A tryptophan on a helix, and how a small binder settles on it

The most distinctive feature of this site is a tryptophan: a broad, greasy, aromatic side chain displayed on a short helix. It belongs to a bacterial Pleckstrin homology domain-containing protein from Actinomycetota, and the binder is a 94-residue minibinder built of helices. Every structure and every verdict here comes out of structure prediction; nothing was measured at the bench.

Target sequence: MATLAVEGDELHLQLSTWEKIGAFHSDIRVPTDSVAAVDVATVPRSTVRGMRSPGTGLPGVVALGTWRYRGGPDFIAVYRNRPSVVVTLRNQPFTRLIVSVDDPDAVAAEIRRAIPSAAA

Starting binder sequence: QKYKSFKEFLKDMKDKGLDYKEDPEVLKELAQLFFSDEGNEALGTAFSKAAAAEKDIDDEDLHEVAAEYFKENYGISEEDFKIFIENLLKILDQ

Modelled complex:
Amino acid sequence: MATLAVEGDELHLQLSTWEKIGAFHSDIRVPTDSVAAVDVATVPRSTVRGMRSPGTGLPGVVALGTWRYRGGPDFIAVYRNRPSVVVTLRNQPFTRLIVSVDDPDAVAAEIRRAIPSAAA
Amino acid sequence: QKYKSFKEFLKDMKDKGLDYKEDPEVLKELAQLFFSDEGNEALGTAFSKAAAAEKDIDDEDLHEVAAEYFKENYGISEEDFKIFIENLLKILDQ
């Protein structure tokens, strides 16, 4: 399962081997100052927009890869029964990262602390 | 894309003298087909178990399920499948 962690001045989305293959994408690193907002989604499927290209999408099971739409794209790594963190970005190749994690409130708090203006 | 199945893709590449083991662009298209509509039945079961269990379907378990699916449906040997995945990871990790 993927992880989101703050590493210095970057947010690192780490993918397992088969998550990289299923998403057709490597790990994602973005500057922490590119983060515009962080939210927790308890029903993460409601956050999914657009059409998958490329990646794996099995309704009710997994959404993994790139979702493209007019305001996108989003990178998604969501497993059906898991709450997710939604990270909104500015000036990055992806508009949002939507990631299932074990402790979404703790992960969201860690990311929020790394946002220079929001941390105040 | 242009191809709707592995069989159709592999036949066209073979007719053109291209080999997925040696050409990174062929590898990328093959990987996209691997995780599109055609390839998902056995992988869907493995991903569903991982998503439900929070846990122990690791990369080796997923590899075994995928390898058996491609052997049964496309006649790709386990050795060739391993080479395919290793080469795909090299491209993805760049």

The tryptophan is Trp18 of the target. Around it lie Thr17, Lys20, Ile21 and Phe24, while a second patch offers Thr56, Leu58, Val61, Val62 and Leu64, with Arg80 and Arg82 at its edge. In the starting model, binder helices 2, 4 and 5 gather around Trp18 and Ile21, helix 3 covers the second patch, and the loop after helix 3 reaches the arginines. Each mutant below is compared with the running best, and replaces it only if predicted to be better.

Problem: Phe81 sits on binder helix 5, against the target's Trp18. What does the substitution Phe81Tyr do, adding a hydroxyl to the ring?

Solution: Phe81Tyr is predicted to be deleterious, so the starting design stays. Phe81 lays a purely greasy ring on Trp18. For the tyrosine, the model gives no placement firm enough to read. The added polar group may be unwelcome in a greasy contact.

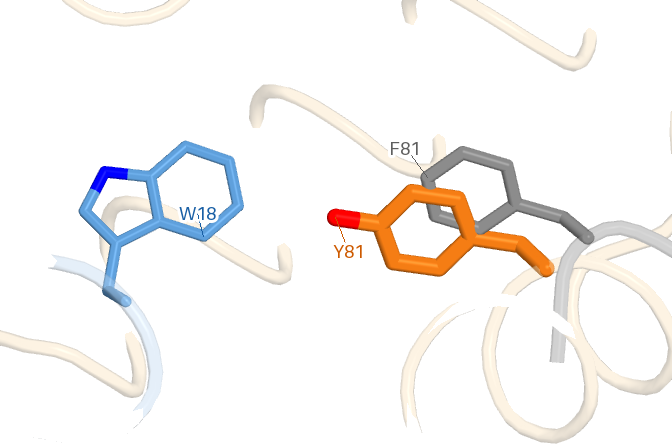
Close-up of Phe81Tyr with the target's Trp18, showing the old side chain in gray, the new one in orange and the target in blue. In every panel, a dashed line is a polar contact in that particular model; some don't hold up in repeat predictions, and the text doesn't count them.

Problem: Phe35 on helix 2 lies against the target's Ile21 and Gly22, while Ala53, at the end of helix 3, has no steady contact. What happens with Phe35Leu/Ala53Gly?

Solution: The pair is predicted to be neutral and is not adopted. Leu35 shifts its contact to Phe24, and binder Asp59 loses a hydrogen bond to the backbone of Trp18. Gly53 touches nothing steadily, as before. Leucine is smaller than phenylalanine but still greasy, which may be enough here.

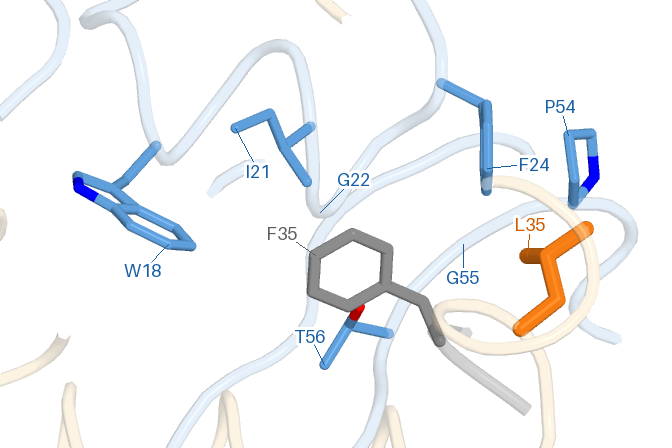
Close-up of Phe35Leu with the target's Trp18, Ile21, Gly22, Phe24, Pro54, Gly55 and Thr56.

Problem: Leu92, near the end of helix 5, touches the target's Lys20, Ile21 and Phe24. Could Leu92Glu make use of the nearby lysine?

Solution: Leu92Glu is predicted to be strongly deleterious. Leu92 covers Ile21 and Phe24 as well as Lys20, and its backbone hydrogen-bonds Ser26. The model offers no reliable position for Glu92. A likely reason is that a charged side chain is a poor partner for the greasy Ile21 and Phe24.

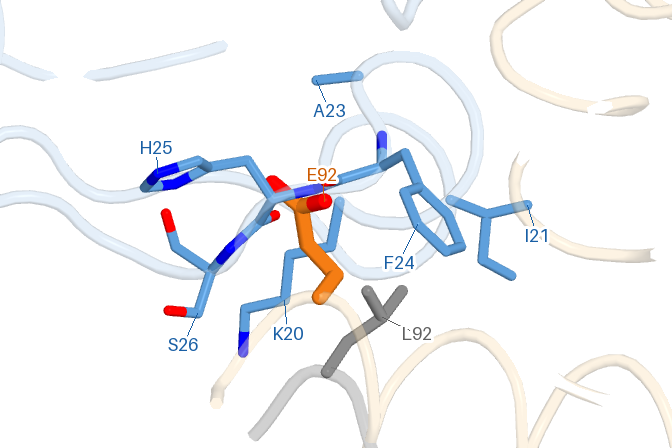
Close-up of Leu92Glu, laid onto the earlier design's pose, with the target's Lys20, Ile21, Ala23, Phe24, His25 and Ser26.

Problem: Asn40 on helix 3 touches the target's Leu58, and Ile85 on helix 5 touches Trp18 and Ile21. How does the mutant Asn40Met/Ile85Leu fare?

Solution: It is predicted to be deleterious. Both new side chains are greasy, yet neither is placed with any certainty, so the lost contacts cannot be traced. With two substitutions made together, the blame cannot be divided, and the contacts do not explain the result.

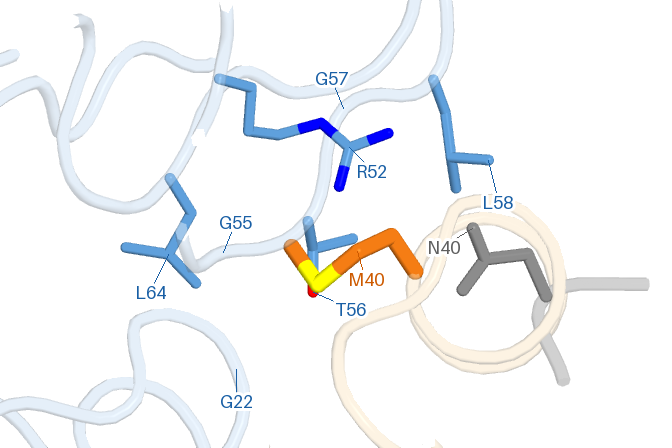
Close-up of Asn40Met, laid onto the earlier design's pose, with the target's Gly22, Arg52, Gly55, Thr56, Gly57, Leu58 and Leu64.

Problem: Phe35 again, still phenylalanine in the running best. What if it becomes a small, partly polar residue, Phe35Thr?

Solution: This substitution is predicted to be neutral, so Phe35 remains. Its firm contact with Ile21 and Gly22 gives way to glancing touches on those residues, Phe24, Arg52 and Gly55. Elsewhere, Asn40 gains contact with Thr56 and His63 loses its contact with Trp18. The large ring at position 35 seems to contribute little that the design cannot do without.

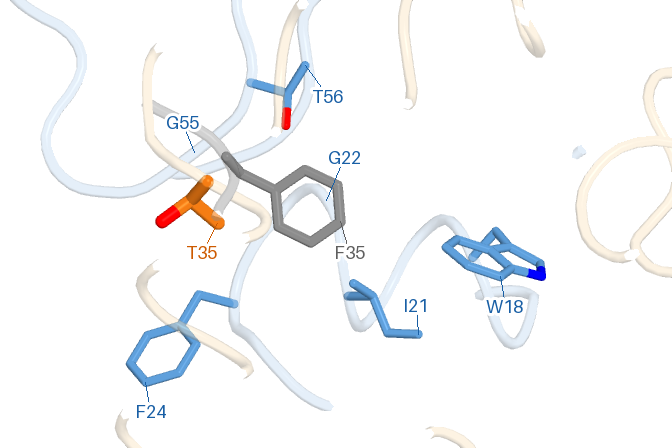
Close-up of Phe35Thr with the target's Trp18, Ile21, Gly22, Phe24, Gly55 and Thr56.

Problem: Phe47 on helix 3 fills a patch made by the target's Val62, Leu64 and Tyr79, and Leu92 covers Lys20, Ile21 and Phe24. What follows from shrinking both, in Phe47Val/Leu92Ser?

Solution: The double mutant is predicted to be deleterious. Neither new residue has a dependable placement. Both substitutions remove greasy bulk from greasy surroundings, which may be the cause, but the pair does not show which one matters more.

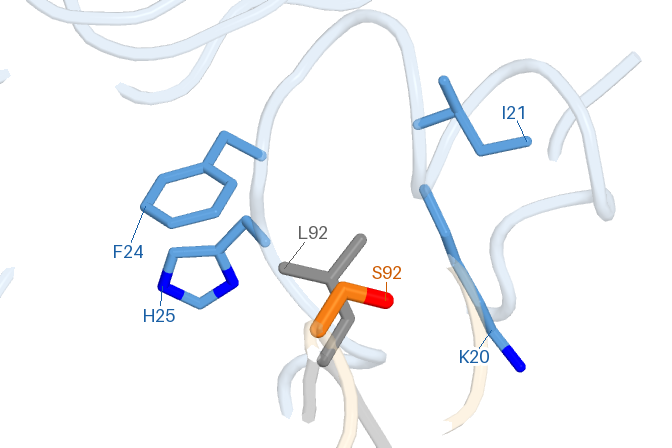
Close-up of Leu92Ser with the target's Lys20, Ile21, Phe24 and His25.

Problem: Leu89 on helix 5 lies against the target's Thr17 and Ile21, with Lys20 close by. What does Leu89Glu change?

Solution: Leu89Glu is predicted to be strongly beneficial and becomes part of the running best. Glu89 gives up Ile21 but hydrogen-bonds Thr17, touches Lys20 and forms a salt bridge with it. Further off, the backbone of Lys55 gains a hydrogen bond to Arg80 and His63 gains one to Trp18, while Asp59 loses its packing on Thr17. Negative charge beside a lysine is the probable reason.

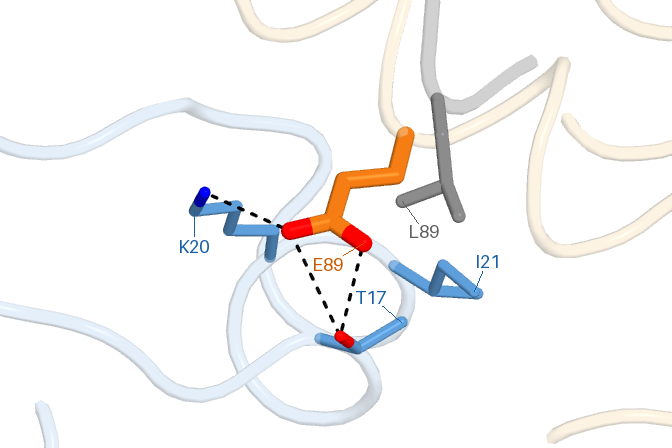
Close-up of Leu89Glu with the target's Thr17, Lys20 and Ile21.

Problem: Asp56, in the loop after helix 3, forms a salt bridge with the target's Arg82. What does the uncharged Asp56Val do?

Solution: Asp56Val is predicted to be deleterious, and Asp56 is kept. Val56 has no steady contact, so the salt bridge is gone. The backbone hydrogen bonds from Ala51, Glu54 and Lys55 to Arg80 vanish too. Losing the acid's attraction to arginine plausibly loosens this edge.

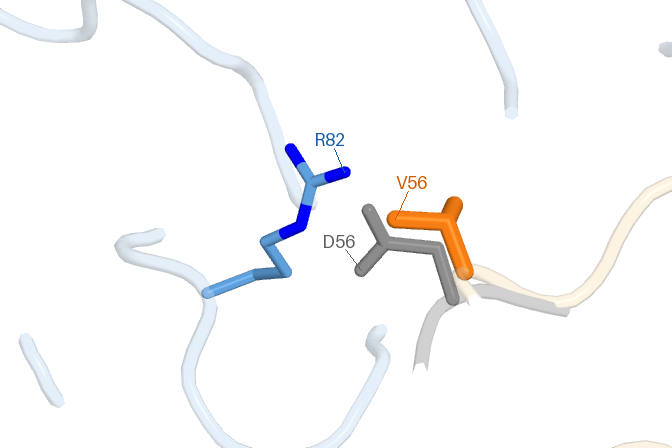
Close-up of Asp56Val with the target's Arg82.

Problem: Leu43 on helix 3 touches the target's Trp18 and Ile21, and Leu92 covers Lys20, Ile21 and Phe24. What comes of Leu43Thr/Leu92Phe, one side chain smaller and the other larger?

Solution: The pair is predicted to be strongly deleterious. Thr43 only grazes Ile21, Gly22 and Thr56. Phe92 keeps the old contacts of Leu92 and adds His25 and Ser26, but this does not rescue the mutant. Phe47 also loses Thr56, Asp59 loses a hydrogen bond to the backbone of Thr17 while gaining contact with Ser16, and Glu89 no longer packs against Lys20. The weakened greasy contact at 43 may contribute, though the two effects are not separated.

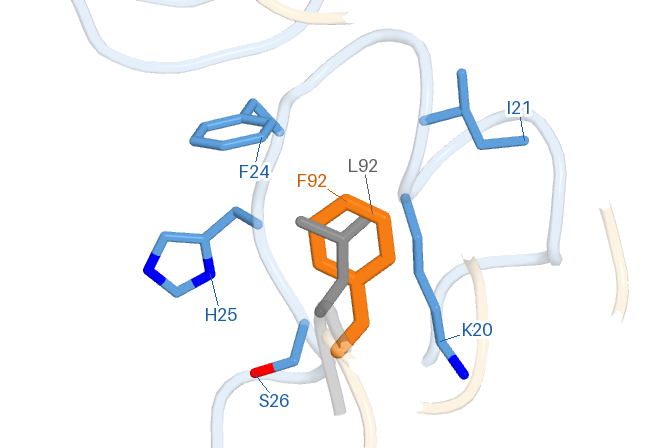
Close-up of Leu92Phe with the target's Lys20, Ile21, Phe24, His25 and Ser26.

Problem: Ala51, near the end of helix 3, touches the target's Val61, and its backbone hydrogen-bonds Arg80. Does the larger greasy side chain of Ala51Ile help?

Solution: Ala51Ile is predicted to be strongly deleterious. Ile51 still meets Val61, but the backbone hydrogen bonds to Arg80 from positions 51, 54 and 55 all disappear, and Phe47 loses Thr56. New contacts, from Asp59 to Thr17 and from the backbone of Ile57 to that of Met1, do not make up for it. The extra bulk probably disturbs the fit beside Arg80.

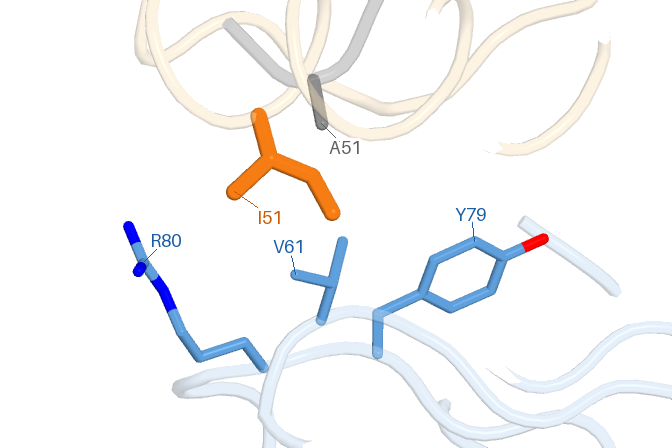
Close-up of Ala51Ile with the target's Val61, Tyr79 and Arg80.

Problem: In the running best, Phe35 touches the target's Phe24. What if it turns polar, as Phe35Gln?

Solution: Phe35Gln is predicted to be neutral and is set aside. Gln35 hydrogen-bonds the backbone of Ile21, Gly22 and Gly55 and rests against Phe24, Pro54 and Gly55. Ala31 and Phe34 also gain contacts, but Leu43 loses Ile21, Phe47 loses Thr56, the backbone of Glu54 lets go of Arg80, and Asp56 comes near the like-charged Asp102. The gains and losses may roughly cancel.

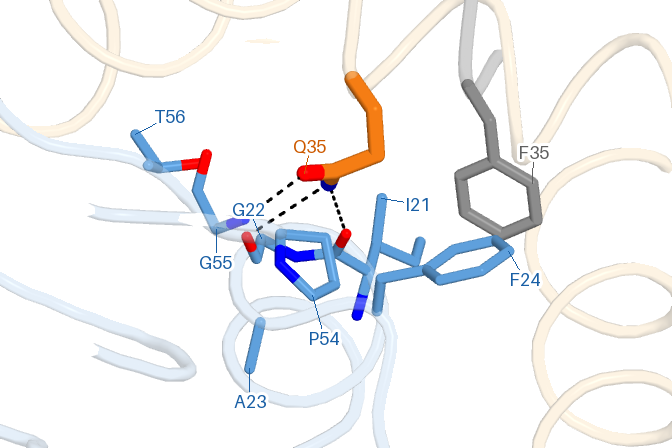
Close-up of Phe35Gln with the target's Ile21, Gly22, Ala23, Phe24, Pro54, Gly55 and Thr56.

Problem: Glu54 lies in the loop near the target's Arg80 and Arg82. What does reversing its charge do, in Glu54Lys?

Solution: Glu54Lys is predicted to be strongly deleterious. The backbone hydrogen bond from position 54 to Arg80 survives, but Asp56 loses its salt bridge with Arg82, Leu43 loses Ile21 and Phe47 loses Leu64. New backbone hydrogen bonds from Lys55 to Asn81 and Ile57 to Arg82, and a contact between Asp58 and Met1, do not compensate. Positive charge facing arginines is a likely source of repulsion.

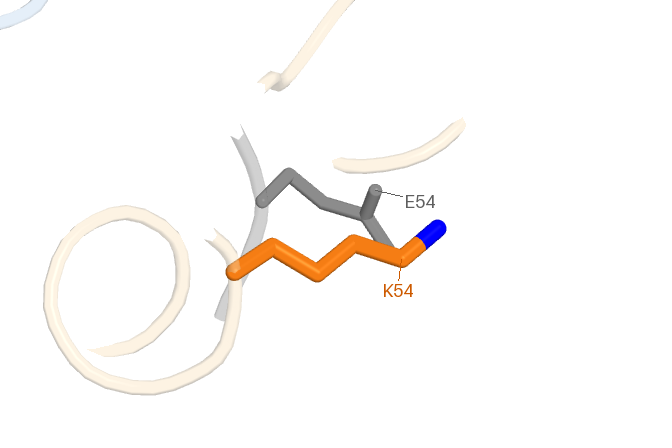
Close-up of Glu54Lys, with the old binder laid onto the new pose and no target residue close enough to be drawn.

Problem: Lys55, next along the loop, hydrogen-bonds the target's Arg80 through its backbone. What happens when its charge is removed, in Lys55Leu?

Solution: Lys55Leu is predicted to be deleterious. Leu55 merely brushes Arg80, the backbone hydrogen bonds from 51, 54 and 55 are lost, and so is the salt bridge from Asp56 to Arg82. Phe47 gains Leu58. The loop's grip on the arginines weakens, but the contacts do not show why this side chain should cause it.

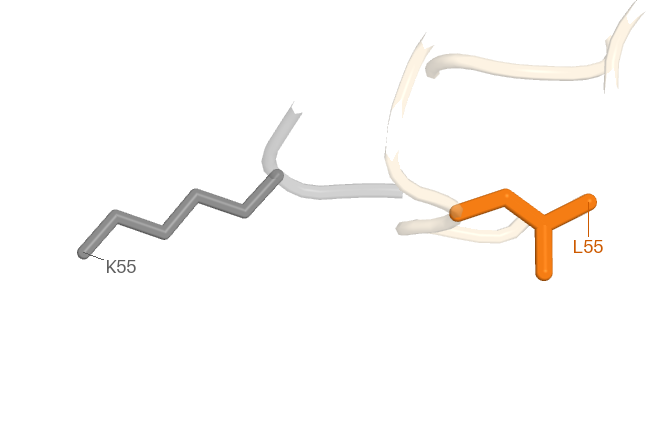
Close-up of Lys55Leu, with the old binder laid onto the new pose and no target residue close enough to be drawn.

Problem: Gly44 on helix 3 lightly meets the target's Leu58, while His63 on helix 4 both packs against Trp18 and hydrogen-bonds it. How does Gly44Ala/His63Asn do?

Solution: The mutant is predicted to be strongly deleterious. Ala44 meets Leu58 as lightly as before, but Asn63 loses the hydrogen bond and hardly reaches Trp18. Phe47 also loses Leu64, and the backbones of Glu54 and Lys55 lose Arg80. Asparagine lacks histidine's aromatic ring, which may matter beside tryptophan, though the glycine change could share the blame.

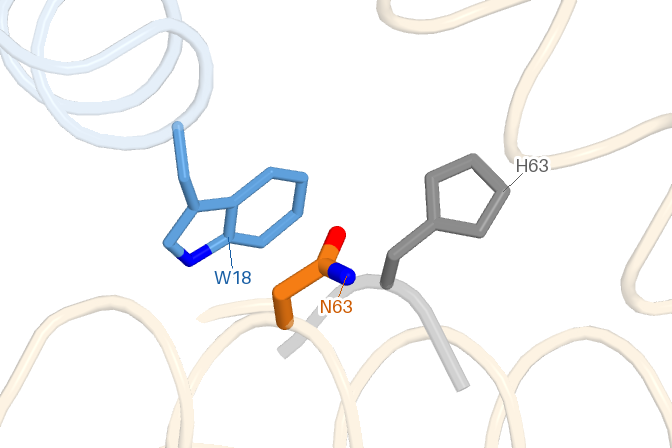
Close-up of His63Asn with the target's Trp18.

Problem: Leu43 touches the target's Trp18 and Ile21, and Lys82 on helix 5 has no steady contact. What does the conservative pair Leu43Ile/Lys82Arg do?

Solution: The pair is predicted to be beneficial, and both substitutions join Leu89Glu in the running best. Ile43 keeps Ile21 but drops Trp18, and Arg82 of the binder still touches nothing steadily. The contacts therefore do not explain the gain, nor which substitution brings it.

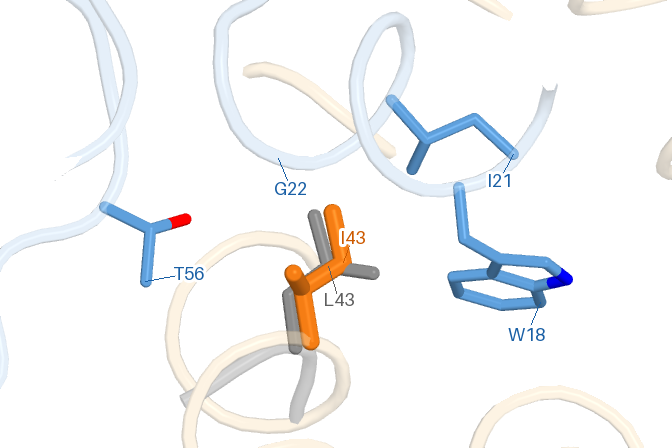
Close-up of Leu43Ile with the target's Trp18, Ile21, Gly22 and Thr56.

Problem: With the running best changed, does Ala51Ile behave differently near the target's Arg80?

Solution: Ala51Ile is again predicted to be strongly deleterious. Ile51 gains Val61 and Val62, and Asp59 gains Ser16 and Thr17, yet the backbone hydrogen bonds from 51 and 54 to Arg80 are lost. As before, the added size is the likely culprit.

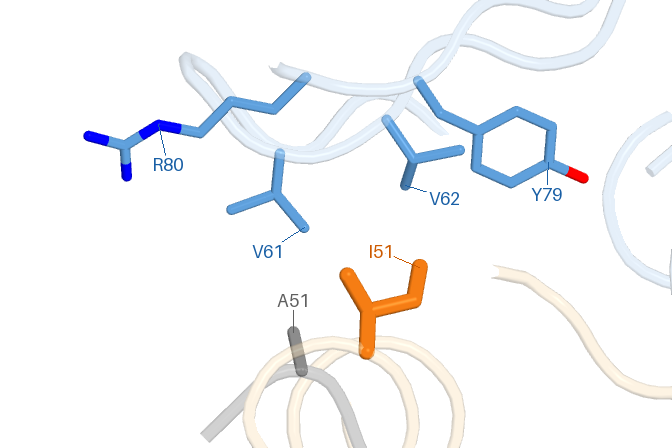
Close-up of Ala51Ile with the target's Val61, Val62, Tyr79 and Arg80.

Problem: Ser48 on helix 3 skims the target's Leu58. What if Ala51Ile is joined by a smaller, greasier neighbour, in Ser48Ala/Ala51Ile?

Solution: The pair is predicted to be deleterious. Ala48 skims Leu58 just as serine does. Ile51 meets Val61, and the backbone hydrogen bonds from 51 and 54 to Arg80 are missing once more. That fits the idea that isoleucine is too large here.

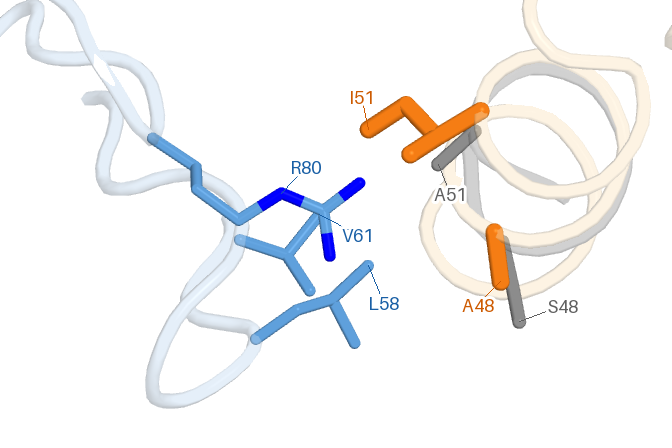
Close-up of Ser48Ala/Ala51Ile with the target's Leu58, Val61 and Arg80.

Problem: Ala42 on helix 3 has no steady contact, and Leu62 on helix 4 lies on the target's Trp18. What does Ala42Leu/Leu62Val do?

Solution: The mutant is predicted to be neutral and is not carried forward. Val62 stays on Trp18, and Leu42 remains without steady contact. Phe47 trades Gly22 for Trp18, Ile57 gains Tyr79 and Asp59 gains Ser16. Valine is slightly smaller but equally greasy, which may be why little changes.

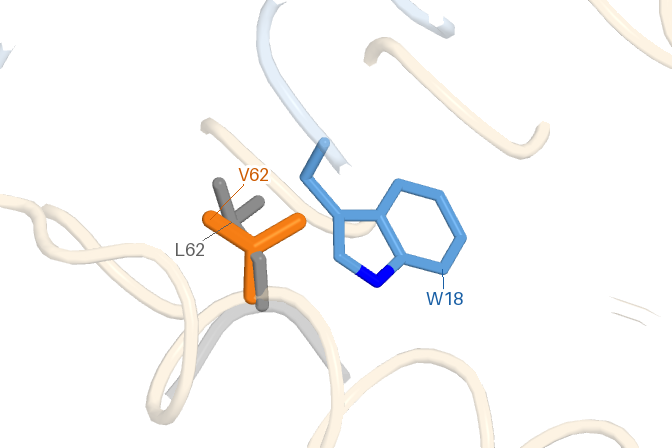
Close-up of Leu62Val with the target's Trp18.

The overall best design carries Leu89Glu, Leu43Ile and Lys82Arg, and is predicted to be far better than the start.

Final binder sequence: QKYKSFKEFLKDMKDKGLDYKEDPEVLKELAQLFFSDEGNEAIGTAFSKAAAAEKDIDDEDLHEVAAEYFKENYGISEEDFRIFIENLEKILDQ

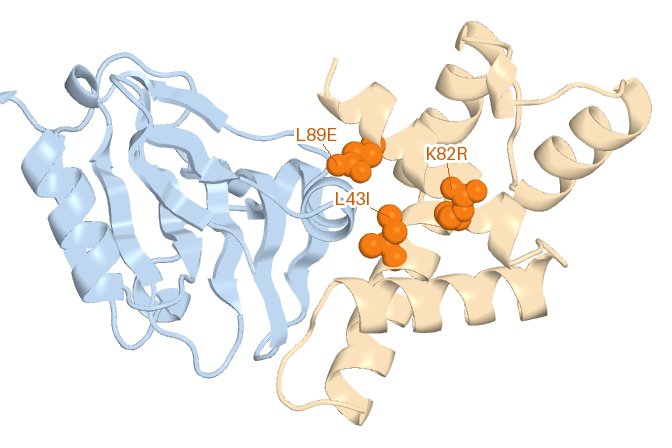
The whole final complex, with the target in pale blue, the binder in pale orange and the side chains that differ from the start as orange spheres.

What does this target want from a binder? Around Trp18, the predictions favor a greasy cluster: Leu62, Ala66, Phe81 and Ile85, with His63 adding a hydrogen bond. Phe81 does not take a hydroxyl well. Valine seems tolerated at 62, and asparagine at 63 is suspect, though each was tried only alongside another change. Leu92 should stay greasy over Ile21 and Phe24; glutamate there is strongly disfavored, while serine and phenylalanine appear only in unfavorable pairs.

Beside Lys20 and Thr17, acid is favored: Glu89 is the clearest single gain, next to Asp93, which also forms a salt bridge with Lys20. The two positions show how local the rule is, since glutamate suits 89 and not 92.

On helix 3, the predictions favor a small residue at 51, where isoleucine fails each time, and a greasy one at 43, with isoleucine promising but untested alone. Phe47 fills the second patch, and its shrinkage is doubtful, though never isolated. In the loop, keep Asp56 for Arg82, avoid positive charge at 54, and leave Lys55 in place even though the reason is unclear. Position 35 is forgiving: leucine, threonine and glutamine all come out level with phenylalanine, making it a reasonable place to vary for other purposes.